Student: The target is the Uri superfamily endonuclease from Candidatus Kryptonia: MTYILLIFLSSEIYKKIGGLGKLKLKRGYYLYVGSARKNFEKRIKRHLSRKKKIFWHIDYLLSDKRTSVKKVFYTDFDIEHEVAKQIEKEFEVIKKFGSSDCKCTGHLFYVGSKVNRFREMIEKMRFFELETN

The starting minibinder is: SEIEAIAQRWRASGDKHRAINELEALVEREYGGEKKELLRSLLGAFRKQLDGFNPDQMERMFAQVSVFAQ

A model of the two together, with the target as the first chain:
Amino acid sequence: MTYILLIFLSSEIYKKIGGLGKLKLKRGYYLYVGSARKNFEKRIKRHLSRKKKIFWHIDYLLSDKRTSVKKVFYTDFDIEHEVAKQIEKEFEVIKKFGSSDCKCTGHLFYVGSKVNRFREMIEKMRFFELETN
Amino acid sequence: SEIEAIAQRWRASGDKHRAINELEALVEREYGGEKKELLRSLLGAFRKQLDGFNPDQMERMFAQVSVFAQ
């Protein structure tokens, strides 16, 4: 399973993100690319929870009350690296974020307010949207 | 397109391994640089899961390859 989180930052966040040091993250929409070989539903529930032990870079962000996950997209293919490289062609990458185990530049991307452009890309890539309705 | 021709041959034969071998040969022949490297990586990832792919997953694989090849 490869998944993409659509994350909204309601204000600018300036905080320490593990070994990356302090990062300044602009207000707006972000994409996070991750993978789950097993227990996809448990992984997503963990991302949606604010109360969890901090382990990944993304945990520092999603534990912050100024963040919210708006949508979850997924595919059953194990193509996390390839998806991250494809997204990097369109959106500014937050370097080294979530990429310590891969040769990618990073797995967090700034979209700003351009959500429609992202949705067009996801439809072409044939990702499924997790139903929350 | 040549990707669609490969997909049509797979629909006729059911041979998933031939299909991915043909895609790999296409990538080596028709692409270069970073795009070739990305397409190689994509096909390598698909090959790892290929034995478990049902026909719908095969169709989605061809669609994914087409998107990445653009």
């Amino acid at each position: 399973m490869t998944y993409i989180l659509l994350i909204f930052l309601s204000s600018e966040i300036y905080k320490k993100i593990g070994g990356l040091g302090k990062l300044k993250l602009k207000r707006g929409y972000y994409l996070y690319v991750g993978s789950a070989r097993k227990n996809f539903e448990k992984r997503i529930k963990r991302h949606l929870s604010r109360k969890k032990k901090i382990f990944w870079h993304i945990d520092y962000l999603l534990s912050d009350k100024r963040t919210s996950v708006k949508k979850v997209f997924y595919t059953d293919f194990d193509i996390e690296h390839e998806v991250a490289k494809q997204i990097e062609k369109e959106f500014e990458v937050i370097k080294k974020f979530g990429s310590s185990d891969c040769k990618c530049t990073g797995h967090l991307f700034y979209v700003g307010s351009k959500v429609n452009r992202f949705r067009e890309m996801i439809e072409k890539m044939r990702f499924f949207e997790l139903e929350t309705n | 397109s040549e990707i669609e021709a490969i997909a049509q041959r797979w629909r006729a034969s059911g041979d998933k391994h031939r299909a991915i071998n043909e895609l790999e040969a296409l990538v080596e022949r028709e692409y270069g640089g970073e795009k070739k490297e990305l397409l190689r990586s994509l096909l390598g990832a698909f090959r790892k899961q290929l034995d478990g792919f049902n026909p719908d997953q095969m169709e989605r694989m061809f669609a994914q390859v087409s998107v990445f090849a653009q």

Tutor: All structures and effects discussed here come from computation, not experiment.

Student: True or false: R60K+F68W would favor binding over the starting design, our first parent.

Tutor: False; it is predicted to disfavor binding greatly, so the parent stays. In binder helix 4, Lys60 keeps arginine's salt bridge to target Asp76 but loses target Phe128. Trp68 adds contacts with target Ile79 and Val83 and a hydrogen bond to the Met125 backbone, while binder Leu38 and Leu42 lose target Glu82. The larger ring may displace helix 3, though either replacement could be responsible.

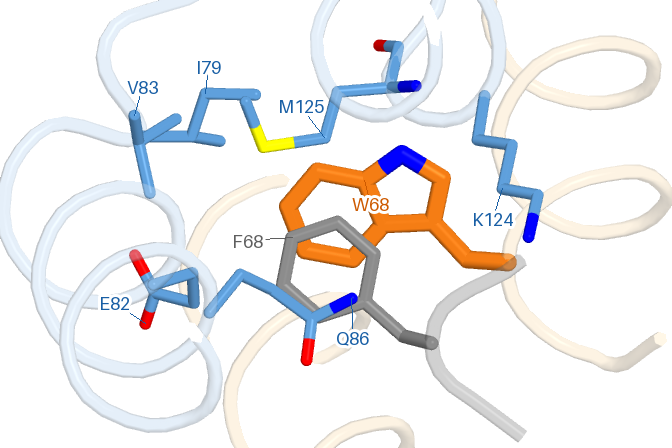
F68W, with the old side chain gray, the new one orange and target residues, including Ile79, Val83 and Met125, blue. Only one of the repeated predictions is pictured each time, with dashes for its possible hydrogen bonds; only those that persist from model to model count as bonds in the text.

Student: How does A45H+M61L compare with the parent in affinity?

Tutor: It falls short in the predictions and is dropped. In binder helix 3, Ala45 only grazes the target, whereas His45 packs against target Ile79 and hydrogen-bonds to Glu82. Binder position 61 just brushes target Phe77 either way. However, binder Gln49 loses Phe77 and its hydrogen bonds to the target backbone, so the new contacts may come at the expense of the surrounding fit.

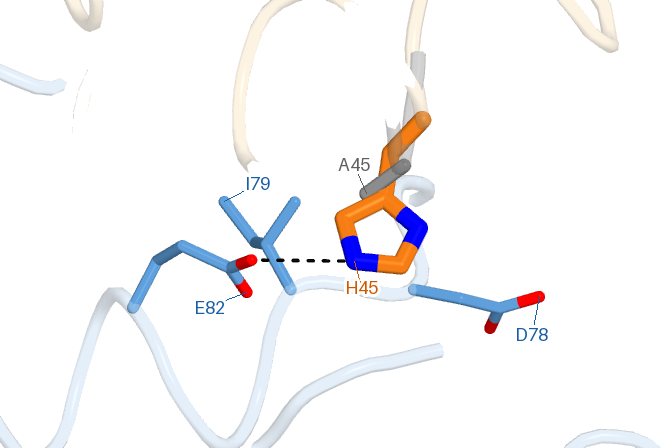
A45H beside target Asp78, Ile79 and Glu82.

Student: Claim: V67L and the parent bind about equally. True or false?

Tutor: True, about equally, as modelled. Both side chains rest on target Lys124 and Met125 from helix 4. The extra carbon finds no new partner, and the parent stays.

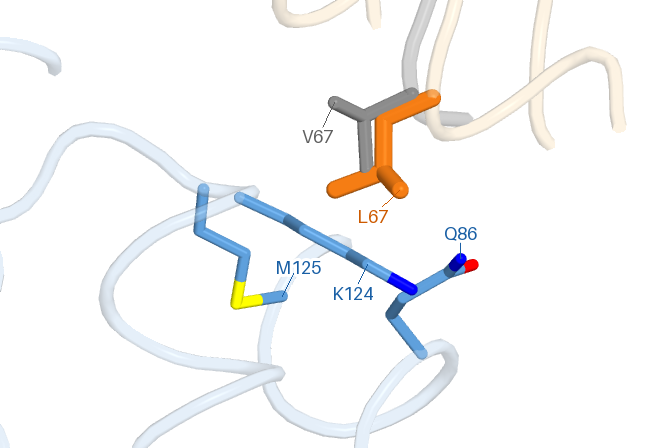
V67L with target Gln86, Lys124 and Met125.

Student: Could F46P give the binder a tighter hold?

Tutor: No, a far looser hold is predicted, so Phe46 stays. Its ring packs on target Phe77, while proline makes no lasting contact. Proline also lacks the backbone hydrogen a helix needs and may distort helix 3, which would explain why binder Gln49 again loses its hydrogen bonds to the target backbone.

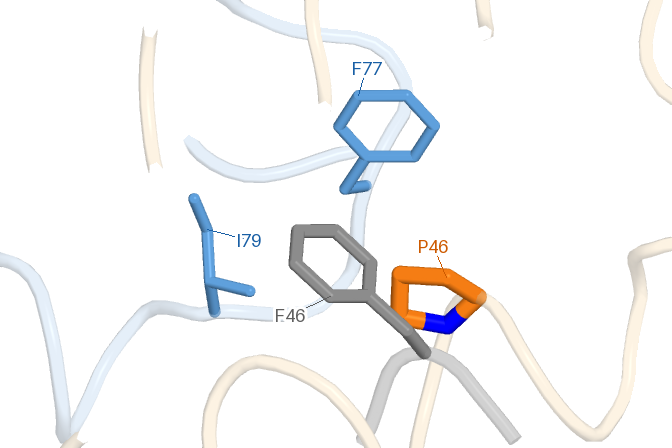
F46P near target Phe77 and Ile79.

Student: Is Q49N+Q64F a weaker or stronger partner for the target?

Tutor: Stronger, the predictions suggest, and it becomes the parent. The shorter Asn49 gives up hydrogen bonds to target Asp76 and Asp78, and hardly reaches the surface. In helix 4, Gln64 lay against target Phe77 and Met125, bonding to the latter's backbone. Phe64 loses that bond but extends its packing to target Thr75, Ile79 and Phe127. A nonpolar side chain plausibly suits this largely hydrophobic patch, although the replacements cannot be credited separately.

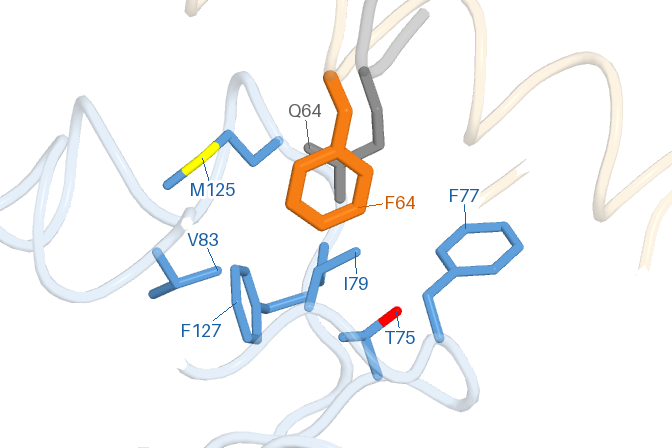
Q64F among target Thr75, Phe77, Ile79, Met125 and Phe127.

Student: True or false: relative to this parent, L42A+F46E would favor binding.

Tutor: False; computed binding is far worse, and the variant is discarded. Shrinking binder Leu42 removes its packing on target Ile79. Glu46 still touches target Phe77 but puts a charge against that ring, near acidic Asp78. Both gain hydrogen bonds, to target Glu82 and the Asp78 backbone respectively, which apparently cannot make up for helix 3's lost hydrophobic surface.

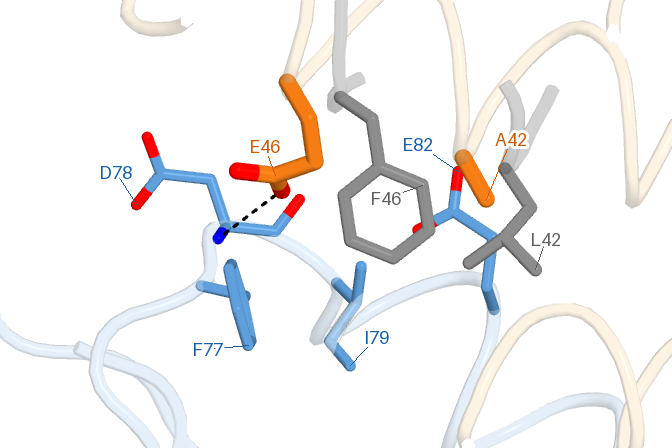
L42A+F46E facing target Phe77, Asp78, Ile79 and Glu82.

Student: How does F64I compare with the parent?

Tutor: It outperforms the parent in predicted affinity and takes its place. Ile64 keeps target Phe77, Ile79 and Met125 but no longer reaches Thr75 or Phe127. The contacts alone do not explain the gain; perhaps a compact, branched side chain fits this patch more comfortably than a ring.

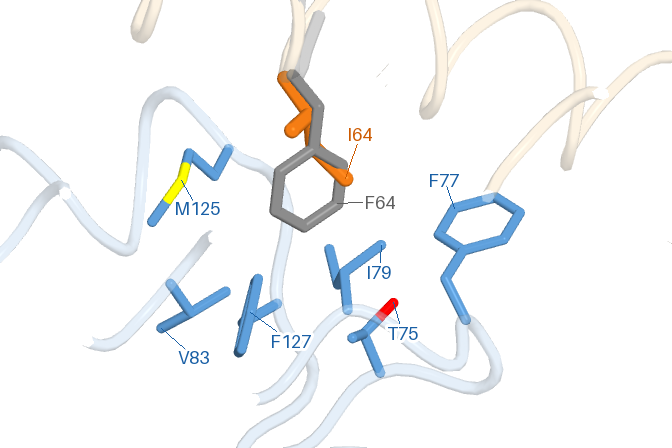
F64I amid target Thr75, Phe77, Ile79, Met125 and Phe127.

Student: Claim: L38K and the parent bind about equally. True or false?

Tutor: False; the variant is expected to bind worse, so Leu38 remains. From helix 3, leucine packs against target Glu82 and Lys85. Lysine keeps Lys85 and hydrogen-bonds to target Gln86, but loses Glu82 and sits close to target Lys89, as binder Lys35 now does too. Repulsion between these positive charges is a likely cost.

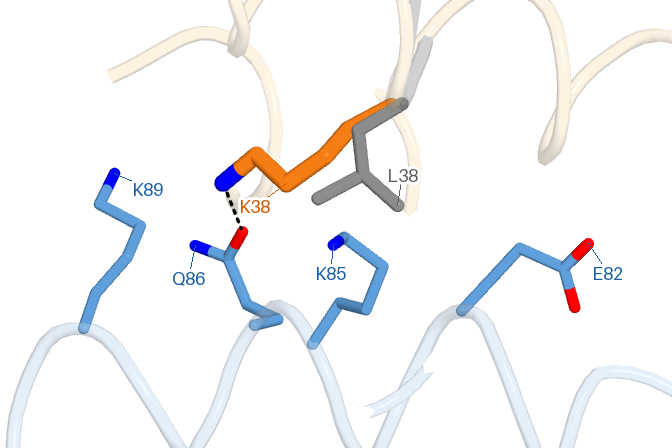
L38K alongside target Glu82, Lys85, Gln86 and Lys89.

Student: Could E34D+F53M tighten the hold?

Tutor: No, the modelled hold stays similar, and the parent is kept. Neither acid at binder position 34 engages the target consistently. In the binder's loop, Met53 lies against target Phe77 as Phe53 did.

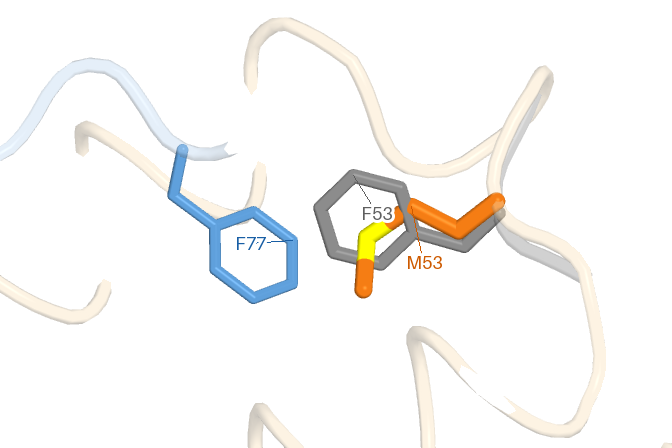
F53M next to target Phe77.

Student: Is F53M alone a weaker or stronger partner?

Tutor: Apparently neither, by prediction, so Phe53 stays. Methionine again covers target Phe77, suggesting that this contact needs no aromatic ring. Added contacts from binder Ala63 to target Met125 and binder Phe68 to target Val83 bring no evident benefit.

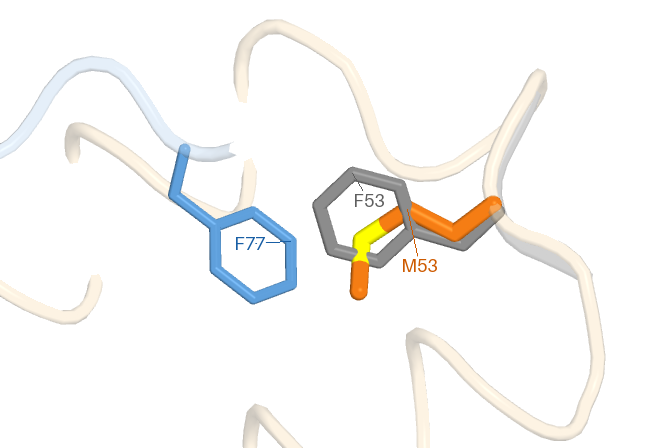
F53M with target Phe77.

Student: True or false: F46V+Q57V would favor binding.

Tutor: False; it is predicted to disfavor binding and is set aside. Binder Val46 scarcely reaches target Phe77. In helix 4, Val57 still packs on that ring but cannot form glutamine's hydrogen bond to target Asp76. Either loss could matter, as could valine's modest tendency to form helices.

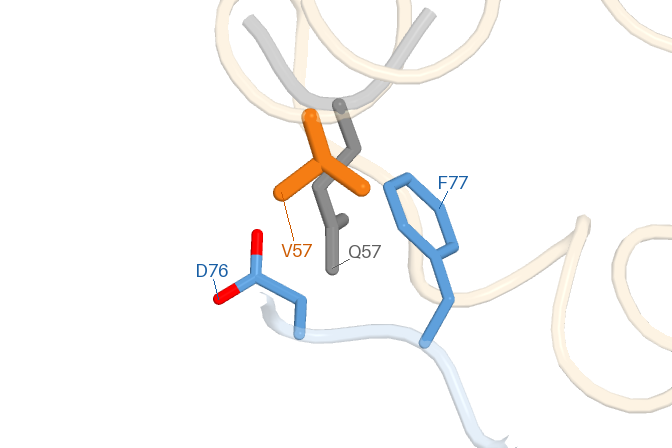
Q57V beside target Asp76 and Phe77.

Student: How does A63Y+I64L measure up against the parent?

Tutor: Its computed affinity falls short, so the parent stands. Binder Tyr63 keeps alanine's contact with target Arg126 and adds a hydrogen bond to the Lys124 backbone. Leu64 keeps target Phe77 and Met125 but loses Ile79, and binder Val67 slips off Met125. Isoleucine's branching may fit better, or tyrosine's bulk may shift helix 4; this variant cannot distinguish the two.

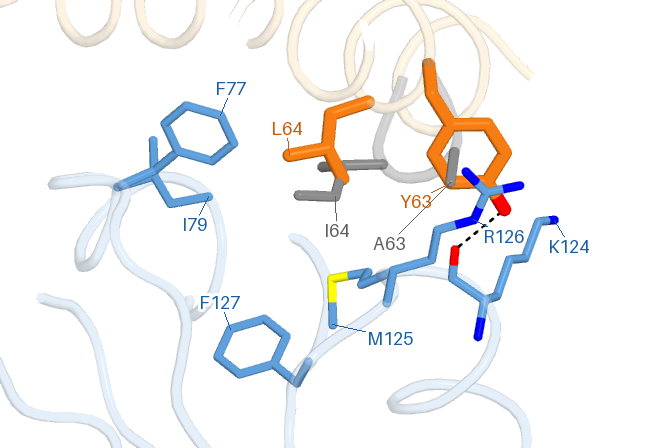
A63Y+I64L with target Phe77, Ile79, Lys124, Met125 and Arg126.

Student: Claim: E59M and the parent bind about equally. True or false?

Tutor: True, according to the predictions, and Glu59 stays. Both side chains merely skim target Arg126 from helix 4, so the negative charge seems to contribute little.

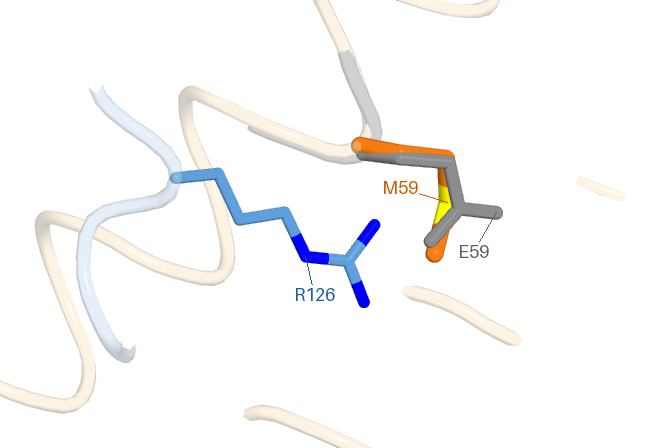
E59M near target Arg126.

Student: Could F46L give a tighter hold?

Tutor: No, the expected hold is similar, leaving the parent unchanged. Leu46 preserves the packing on target Phe77 and also touches Ile79. Given the variants with proline, glutamate and valine here, the position seems to need a helix-friendly hydrophobic residue with enough reach, aromatic or not.

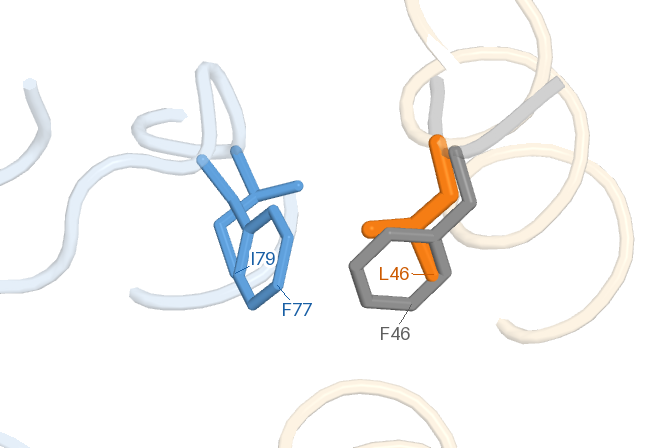
F46L against target Phe77 and Ile79.

Student: Is Q57N+A63L a weaker or stronger partner?

Tutor: Neither, as modelled, so it is not carried forward. Binder Asn57 retains an amide, and with it the hydrogen bond to target Asp76, while still touching Phe77. Leu63 rests on target Arg126 as alanine did.

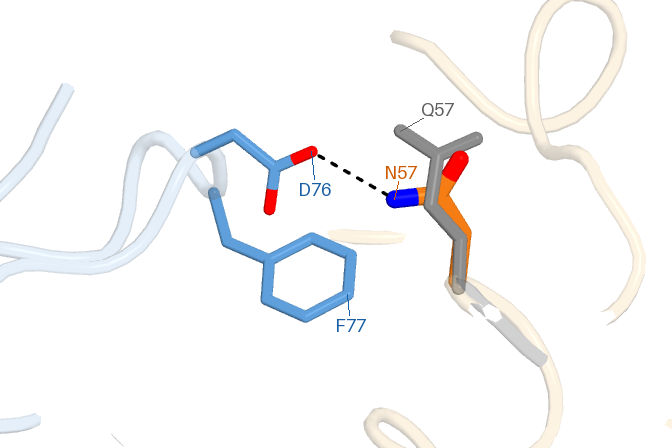
Q57N by target Asp76 and Phe77.

Student: True or false: E59A+A63R would favor binding.

Tutor: False; predicted binding is essentially unaffected, and the parent stays. Binder Ala59 gives up a marginal contact with target Arg126, and Arg63 packs against that residue despite their like charges. Perhaps these flexible side chains can keep their charged tips in water.

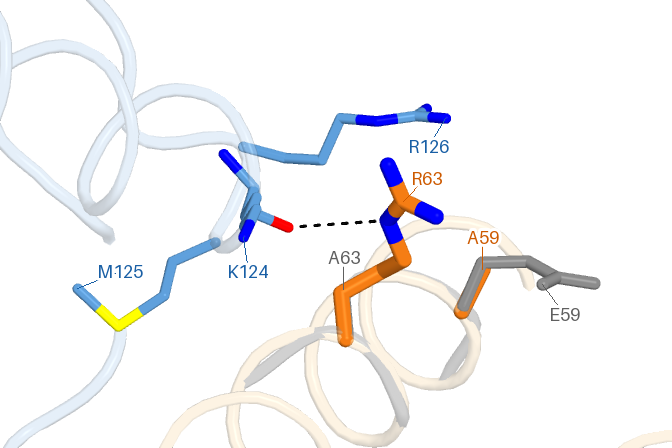
E59A+A63R near target Lys124, Met125 and Arg126.

Student: How does F68M compare with the parent?

Tutor: It matches the parent closely in computed affinity and is not adopted. Near the end of helix 4, Met68 keeps target Glu82 and Gln86 and trades Met125 for Val83. A flexible nonpolar chain seems to serve about as well as the ring.

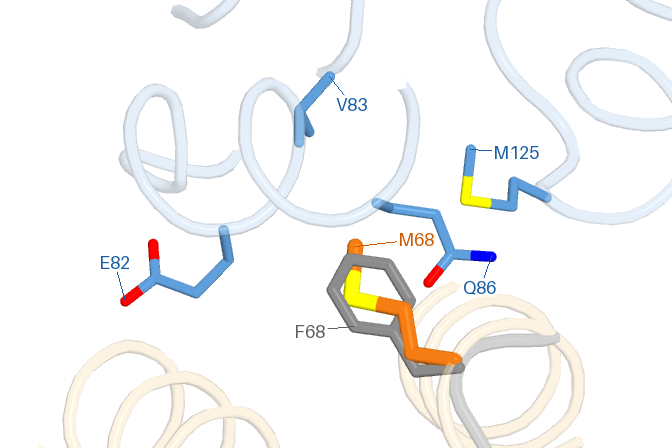
F68M among target Glu82, Val83, Gln86 and Met125.

Student: Which design is best overall?

Tutor: The one carrying Q49N+Q64I relative to the start, reached through Q49N+Q64F and then F64I. It is predicted to bind far better than the starting design, with a confidently modelled interface. Its sequence is: SEIEAIAQRWRASGDKHRAINELEALVEREYGGEKKELLRSLLGAFRKNLDGFNPDQMERMFAIVSVFAQ

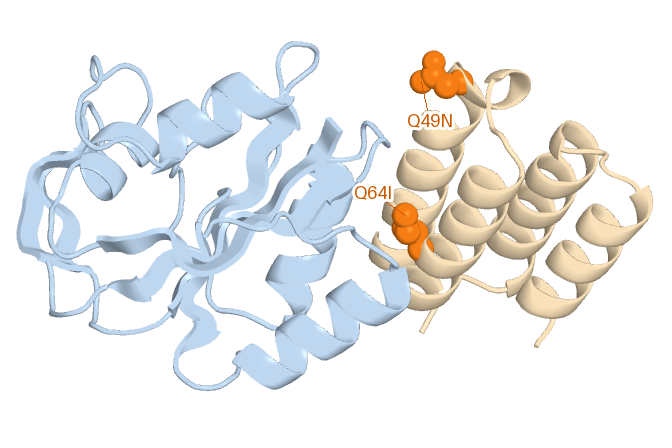
The final complex, with the target pale blue, the binder pale orange and the side chains that differ from the start as orange spheres.

Student: What does this target want from a binder?

Tutor: The predictions favor hydrophobic cover for target Phe77, Ile79 and Met125. At binder position 64, which touches all three, isoleucine fares best. Phenylalanine or leucine suits position 46, phenylalanine or methionine suits 53 and 68, and valine or leucine suits 67. Leu38 and Leu42 pack around target Glu82, which binder Ser41 hydrogen-bonds.

Target Asp76 is met by a salt bridge from binder Arg60 and an amide at 57, though neither was varied alone. Positions 59 and 63 tolerate several side chains, and Gln49's hydrogen bonds appear dispensable.

The predictions argue against proline at 46 and a positive charge at 38, near target Lys89. Less certainly, since these came in pairs, they disfavor shrinking 42 or 46, an acid at 46, and bulkier residues at 45 or 68. Here, fit appears to matter more than extra contacts.